# Nanobody edits against L-threonylcarbamoyladenylate synthase

Target, L-threonylcarbamoyladenylate synthase from Euryarchaeota: MKISVSITEAVDLLKHGDVVVYPTETVYGLGCDIYSKNAVKKIYEIKKRPSDKPLSIAVADFDTIEDLAFIPNRDILRILLSRPITVVLKKKRSVPDYITGNSNKIGIRLPQHPIAYDLIKNFGSPITSTSANISGGAPPKSIDQVMLDIPFIDGGVVSGIPSTVVDLIDKKIIRSGIDDDFVMNILKDFMRKI

Starting nanobody, numbered sequentially: EVQLQASGGGFVQPGGSLRLSCAASGATFRFHHMGWFRQAPGKEREFVSAINVKNSGIHYYADSVKGRFTISRDNSKNTVYLQMNSLRAEDTATYYCAWTVAYDDPDYVDYWGQGTQVTVSS

Predicted starting complex, target first:
Amino acid sequence: MKISVSITEAVDLLKHGDVVVYPTETVYGLGCDIYSKNAVKKIYEIKKRPSDKPLSIAVADFDTIEDLAFIPNRDILRILLSRPITVVLKKKRSVPDYITGNSNKIGIRLPQHPIAYDLIKNFGSPITSTSANISGGAPPKSIDQVMLDIPFIDGGVVSGIPSTVVDLIDKKIIRSGIDDDFVMNILKDFMRKI
Amino acid sequence: EVQLQASGGGFVQPGGSLRLSCAASGATFRFHHMGWFRQAPGKEREFVSAINVKNSGIHYYADSVKGRFTISRDNSKNTVYLQMNSLRAEDTATYYCAWTVAYDDPDYVDYWGQGTQVTVSS
Repeated sequence: MKISVSITEAVDLLKHGDVVVYPTETVYGLGCDIYSKNAVKKIYEIKKRPSDKPLSIAVADFDTIEDLAFIPNRDILRILLSRPITVVLKKKRSVPDYITGNSNKIGIRLPQHPIAYDLIKNFGSPITSTSANISGGAPPKSIDQVMLDIPFIDGGVVSGIPSTVVDLIDKKIIRSGIDDDFVMNILKDFMRKI
Repeated sequence: EVQLQASGGGFVQPGGSLRLSCAASGATFRFHHMGWFRQAPGKEREFVSAINVKNSGIHYYADSVKGRFTISRDNSKNTVYLQMNSLRAEDTATYYCAWTVAYDDPDYVDYWGQGTQVTVSS
């Protein structure tokens, strides 16, 4: 109980500006309300991450993305986010600068894991999407590998292979991960439809 | 653009109650918060409470007011209320309504209301 929490308890933590560890289909993530600067500051402190290095965000609903970012092609974005892929877009003001540093870009994930989906949906607002490890460490695929003393939802063992990161502004893969050959094919199709 | 009209301040004895209100007009509701900050003489403006305008089930309190203050929103109007119970001398301040992206950082306030004075004195 002190360490393991239910989805309902995790939603309460998010509502109070606290941090929670949650499973995704790739790795365990570290989440907080993106609209709490203090909670995001805790994320950076916990991870020992430089404050100028951006975080990504997770949403439970595709239509929420139009509030957060400019979408150059809605059909392509939907196809990419049906997979464990992080998509980089030009952000809107509704994404605070302390999430992205001085960048005008935001990485967005629509997690496929049912626990991550239910957490974000029940919370009703975007959360941070970053691996639940100290910066430079290995992203965890099980609670045993989470070395952080943070309340967690146990979702068992996940794949342990990070998402592919694709930039739809510059039309390139930033980081190879799961499904990177699928992403390459989608980018090739996007560039042909100029 | 958003315009904010705050009201409900006044003078009260310690242990008393006040209810502040803030009416917003001209707003486009997208992942913003309506909230309250306060500023005592010689101090910086500090966060008090906030509510998410898209999802009123999401609300926040500074540790100094938790359990004593309650924020709520009228779903039929763009009006937010701050019920302040068990008031203390330390709650004396000018209270500002805010329309903000980050609920706890005044640098992310897009629009400020006019201040309303709350004075708690025996």

All structures and binding outcomes described here are computed, not measured.

## 1. D104T

The CDR3 edit D104T is predicted to be severely damaging. Binder D104 hydrogen-bonds to target S36 and N38 and to the backbone of K37 and N38, whereas the variant has no reliable pose. Threonine, neutral and branched, probably cannot replace a carboxylate that accepts several bonds at once.

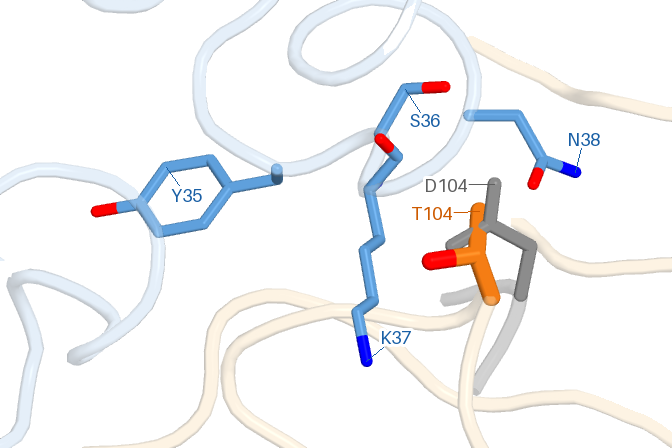
D104T, overlaid on the earlier pose near target S36, K37 and N38, with the old side chain gray, the new one orange and target residues blue. Only one of the repeated predictions is pictured each time, with dashes for its possible hydrogen bonds; the text counts only contacts that most of the models share.

## 2. R30N, N52Y, G57E

With R30N in CDR1 and N52Y and G57E in CDR2, predicted affinity is lower. The new asparagine only grazes target D67, the tyrosine grazes G124 and S125, and the glutamate loses glycine's faint contact with K15. Binder I58 also trades target F123 for G124. No edited residue gains a firm partner.

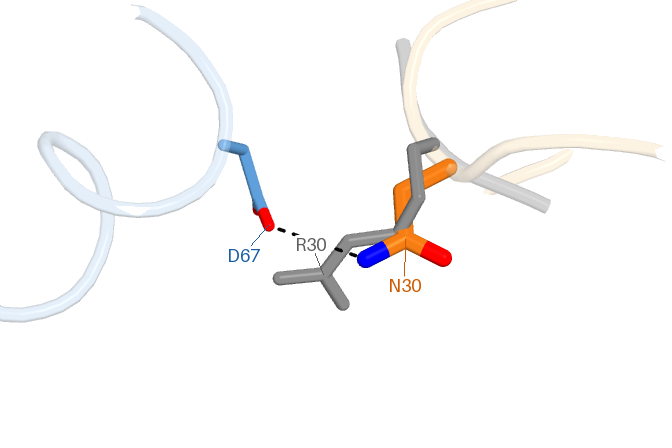
R30N beside target D67.

## 3. I58L, Y103I, D104S, D105E

The modelled interface deteriorates when CDR2 takes I58L and CDR3 takes Y103I, D104S and D105E. Leucine preserves packing on target K15 and F123. Isoleucine keeps only the backbone bond to target Y35, serine loses the network around S36 to N38, and glutamate touches K37 without the former salt bridge. These CDR3 losses are the likely cost.

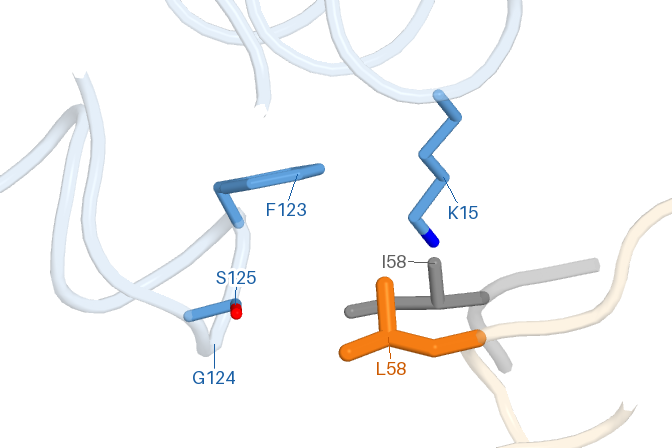
I58L with target K15, F123, G124 and S125.

## 4. Y108R

Y108R, in CDR3, is predicted to be advantageous and enters the running best. Tyrosine rests on target P96 and Y98. Arginine keeps only Y98 and brings a like charge near target K37, so the contacts do not explain the gain.

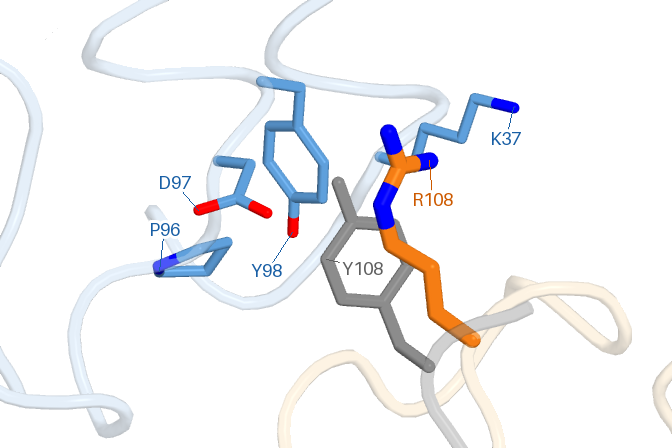
Y108R with target K37, P96, D97 and Y98.

## 5. I58Q, D104N, R108Y

Predicted affinity is much lower with I58Q, D104N and R108Y, and no dependable pose emerges. Binder I58 has only slight contacts in the running best. The other edits undo the previous gain and remove the charge facing target S36 to N38, and either could contribute.

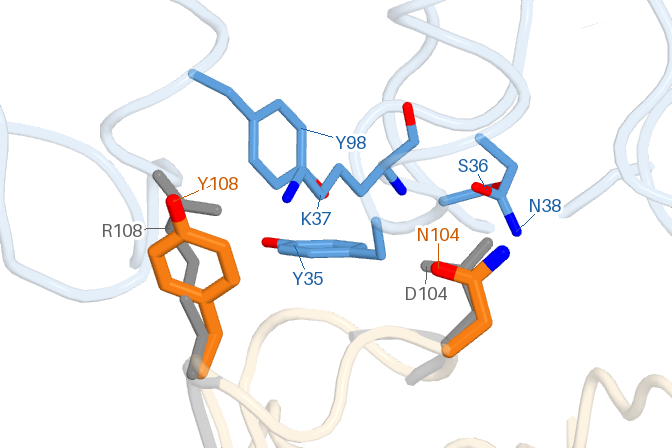
D104N and R108Y, overlaid on the earlier pose near target Y35 to N38 and Y98.

## 6. F31W, N55R, Y103R, D104G

Together, F31W (CDR1), N55R (CDR2), Y103R and D104G are predicted to be highly damaging, leaving the pose uncertain. Binder F31 sits among target Y35, T64, D67, L68 and P126, where tryptophan may be too bulky. N55 is peripheral, but the CDR3 edits remove a ring lying on target Y35 and the hydrogen-bonding carboxylate.

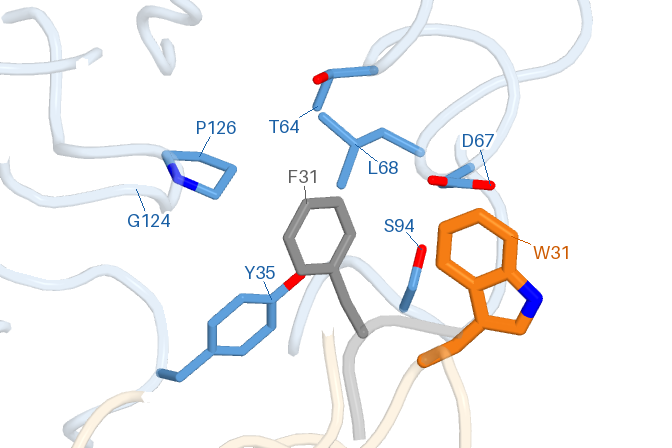
F31W, overlaid on the earlier pose near target Y35, T64, L68 and P126.

## 7. R30S

R30S is predicted to be tolerated, with essentially no change, and is not adopted. Arginine has no stable partner in this model and serine merely brushes target D67, so little appears to be at stake.

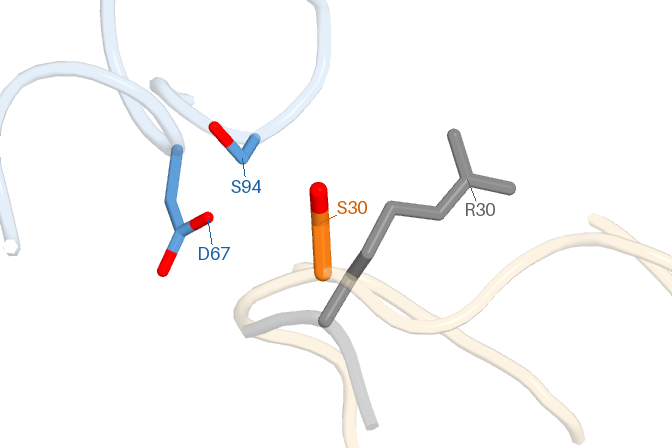
R30S near target D67 and S94.

## 8. G57T, I58V, A102V

The modelled interface improves with G57T and I58V in CDR2 and A102V in CDR3, and all three are carried forward. Binder T57 gains a backbone hydrogen bond to target K15, and V58 settles against G124. Binder V102 adds target P96 to alanine's contact with Y98, while neighboring V101 releases S94 and P96. Compact branched side chains seem to suit these surfaces, although no edit is isolated.

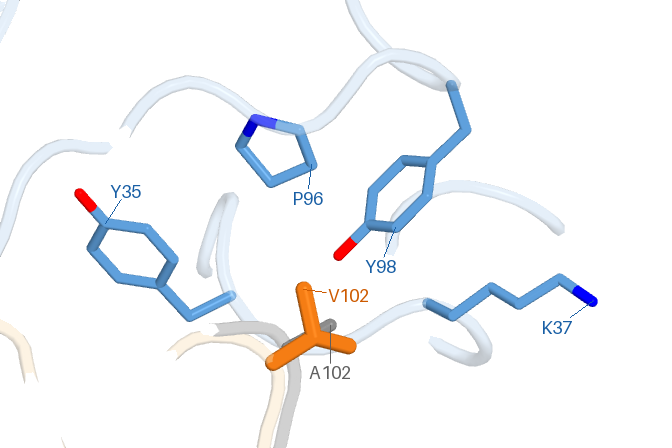
A102V with target Y35, K37, P96 and Y98.

## 9. R30F, Y103I, D105Y, R108Q

R30F, Y103I, D105Y and R108Q lower predicted affinity. In the running best, binder R30, D105 and R108 form salt bridges with target D67, K37 and D97, respectively, and all three disappear. Isoleucine also gives up packing on target Y35 and S36. New hydrogen bonds from binder Y105 to target N38 and K41, and a bridge from binder K54 to D67, apparently do not compensate.

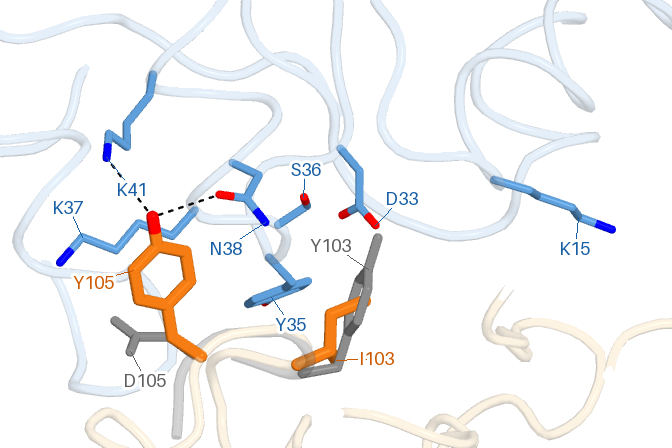
Y103I and D105Y near target Y35 to N38 and K41.

## 10. R30Q, T57V, D105N

The modelled interface deteriorates sharply with R30Q, T57V and D105N, and the binder cannot be placed reliably. Neutral amides replace the charged partners of target D67 and K37, which may explain the decline. Binder T57 bonds to target K15 through its backbone, so valine's effect is less clear.

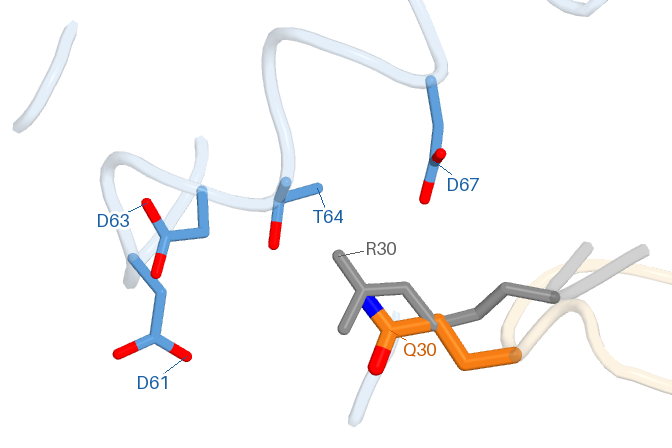
R30Q near target D61, D63, T64 and D67.

## 11. V101P, D105N, R108I

Three CDR3 edits, V101P, D105N and R108I, give far lower predicted affinity and no settled pose. The side chains pairing with target K37 and D97 lose their charges. Proline may also distort the loop where valine meets target Y35.

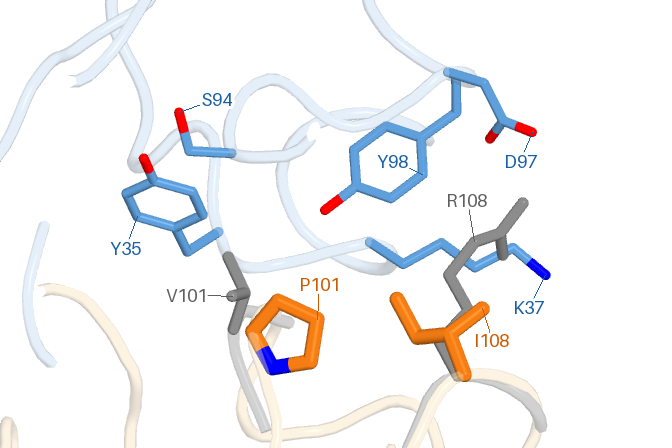
R108I and V101P, overlaid on the earlier pose near target Y35, K37, D97 and Y98.

## 12. F31W, V58I, D105L, R108I

F31W, V58I, D105L and R108I are predicted to be very damaging, with no trustworthy pose. Aliphatic groups cannot form the salt bridges to target K37 and D97. Larger residues also face the target's Y35, L68 and P126 patch and G124, so the causes cannot be separated.

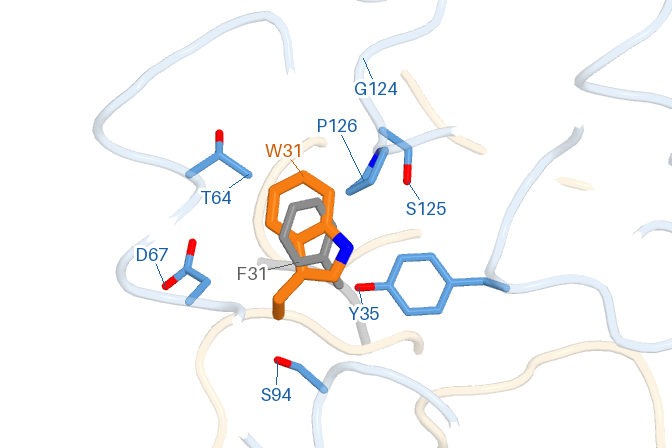
F31W with target Y35, T64, D67 and P126.

## 13. R30S, H32G, V101W, Y103F

Predicted affinity is higher with R30S and H32G in CDR1 and V101W and Y103F in CDR3, and this candidate becomes the running best. The pose shifts. Binder S30 replaces arginine's salt bridge to target D67 with backbone and side-chain hydrogen bonds, while position 32 still has no steady contact. Tryptophan extends valine's packing on target Y35 to D67 and S94. Binder F103 keeps Y35 packing but loses the backbone bond and the S36 contact.

In CDR2, N52 gains hydrogen bonds to target G124 and S125, while T57 loses its bond to K15. The broad indole and the new polar contacts plausibly help, but credit belongs to the set.

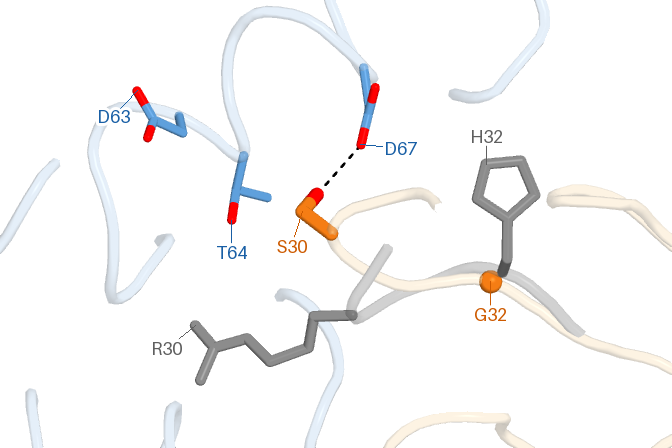
R30S and H32G near target D63, T64 and D67, with the old binder overlaid on the new pose.

## 14. S30H, K54D, W101M, R108Q

With S30H, K54D, W101M and R108Q, the modelled interface deteriorates greatly and the pose is unresolved. The edits replace the serine bonded to target D67, the CDR2 lysine against G124 and the indole on Y35. They also remove binder R108, which now bonds to the backbone of target R93 and V95 as well as pairing with D97. Any of these losses could matter.

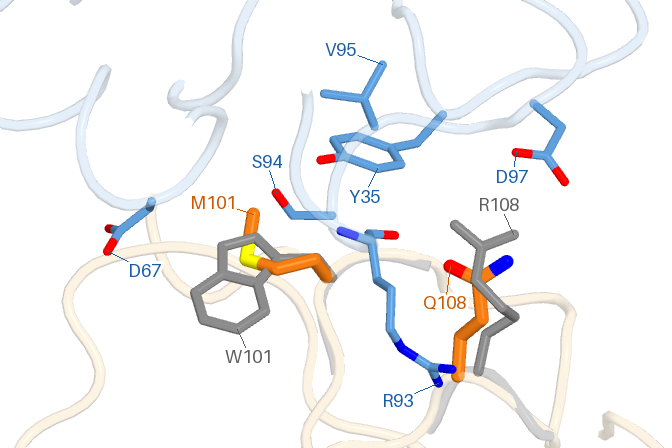
W101M and R108Q, overlaid on the earlier pose near target Y35, R93, V95 and D97.

## 15. F29N, F31Y, V58I, F103G

F29N in CDR1, with F31Y, V58I and F103G, makes predicted affinity much lower. Position 29 stays marginal. Binder Y31 hydrogen-bonds to target Y35 and S125 but no longer packs on T64 and L68. Isoleucine keeps target F123 and drops K15, while glycine loses Y35 entirely. The new hydrogen bonds seem a poor exchange for so much packing.

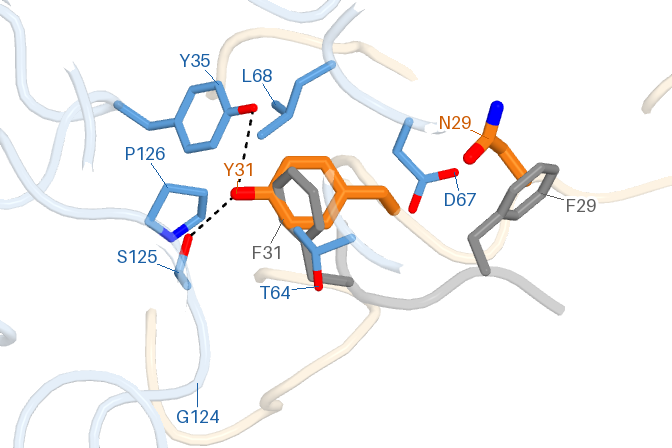
F31Y and F29N near target Y35, T64, D67, L68 and S125.

## 16. F31L, T57V, F103Y, D104Y

The combination F31L, T57V, F103Y and D104Y is predicted to be severely damaging and yields no credible pose. It alters both phenylalanines on target Y35 and the threonine on K15. Binder D104 now only skims target K37 and Y98, so its earlier hydrogen bonds cannot account for this result.

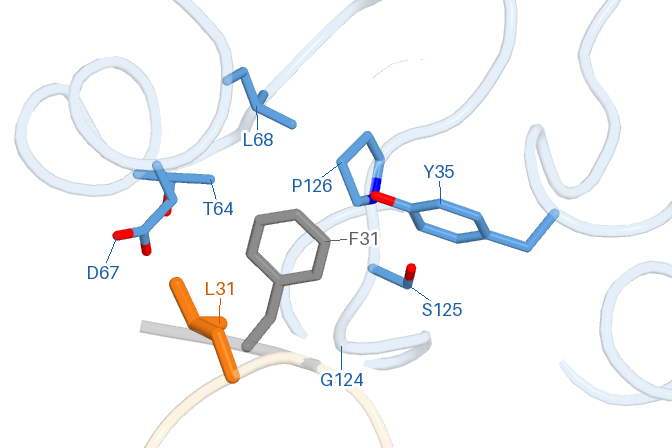
F31L, overlaid on the earlier pose near target Y35, T64, L68 and P126.

## 17. F29Y, F31L, V102I, R108M

The modelled interface deteriorates with F29Y, F31L, V102I and R108M. Tyrosine gains packing on target D67, and isoleucine moves from S94 and P96 to Y35 and Y98. Leucine keeps target T64, L68 and P126 and adds a backbone bond to D67, but loses Y35 and S125. Methionine forfeits arginine's hydrogen bonds and salt bridge. The missing ring and charge probably outweigh the gains.

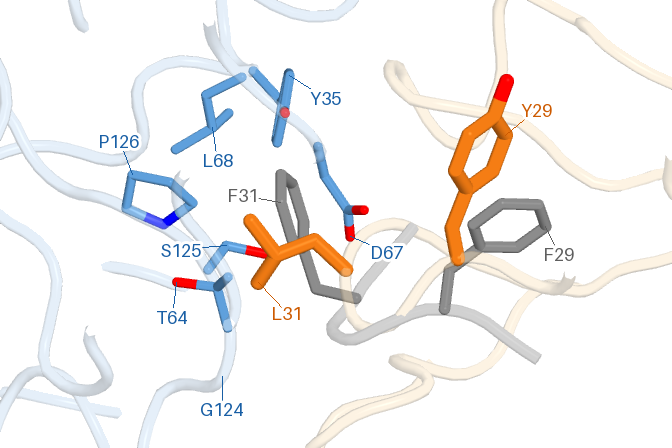
F31L and F29Y near target Y35, T64, D67, L68 and P126.

## 18. T57D

T57D lowers predicted affinity. Threonine packs on target K15, whereas aspartate hardly reaches it and forms no salt bridge. Binder H33 also loses target Y35, and N55 loses its bond to the F123 backbone. The fit here seems to depend on packing more than on opposite charge.

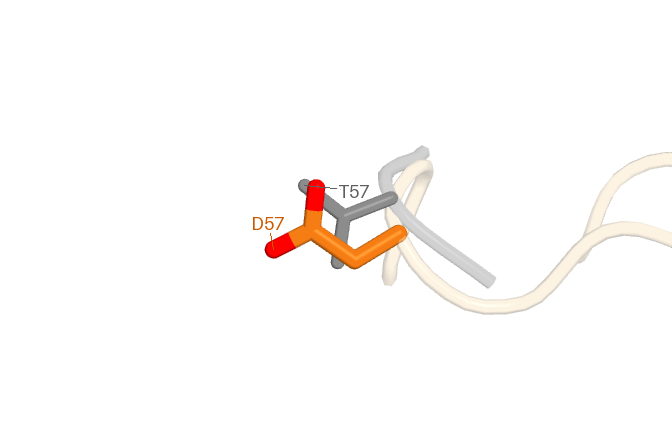
Close-up of T57D, with the old binder overlaid on the new pose.

## The best design and what the target favors

Candidate 13 is the best overall, with a confidently modelled interface and far higher predicted affinity than the start. It carries R30S, H32G, G57T, I58V, V101W, A102V, Y103F and Y108R.

Final sequence: EVQLQASGGGFVQPGGSLRLSCAASGATFSFGHMGWFRQAPGKEREFVSAINVKNSTVHYYADSVKGRFTISRDNSKNTVYLQMNSLRAEDTATYYCAWTWVFDDPDRVDYWGQGTQVTVSS

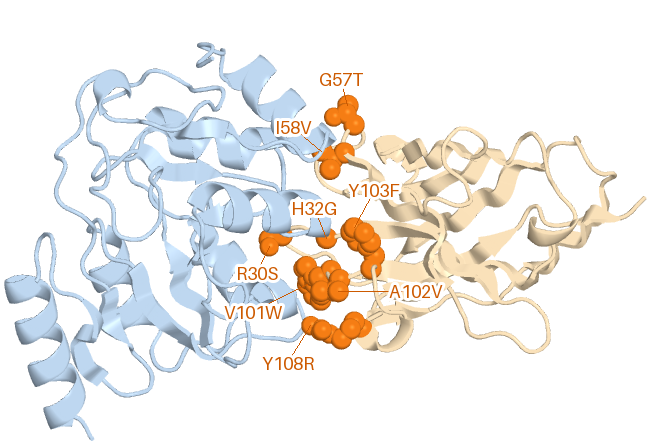
The final complex, with the target pale blue, the binder pale orange and side chains that differ from the start as orange spheres.

The predictions favor aromatic packing around target Y35, supplied by binder F31, H33, W101 and F103, with V102 against target S94 and P96. Around this core they favor a small hydrogen-bonding residue at binder position 30 for target D67, and arginine at 108 for D97 and the nearby backbone. In CDR2, asparagines 52 and 55 bond along target N122 to S125, and compact T57 and V58 cover K15 and F123. Framework Y60 bonds to target D33.

The predictions disfavor aspartate at binder position 57 and, in the starting pose, threonine in place of D104. Every candidate that replaces binder F31, D105 or R108 also fares worse, although always alongside other edits, so these residues are best retained, as is D104.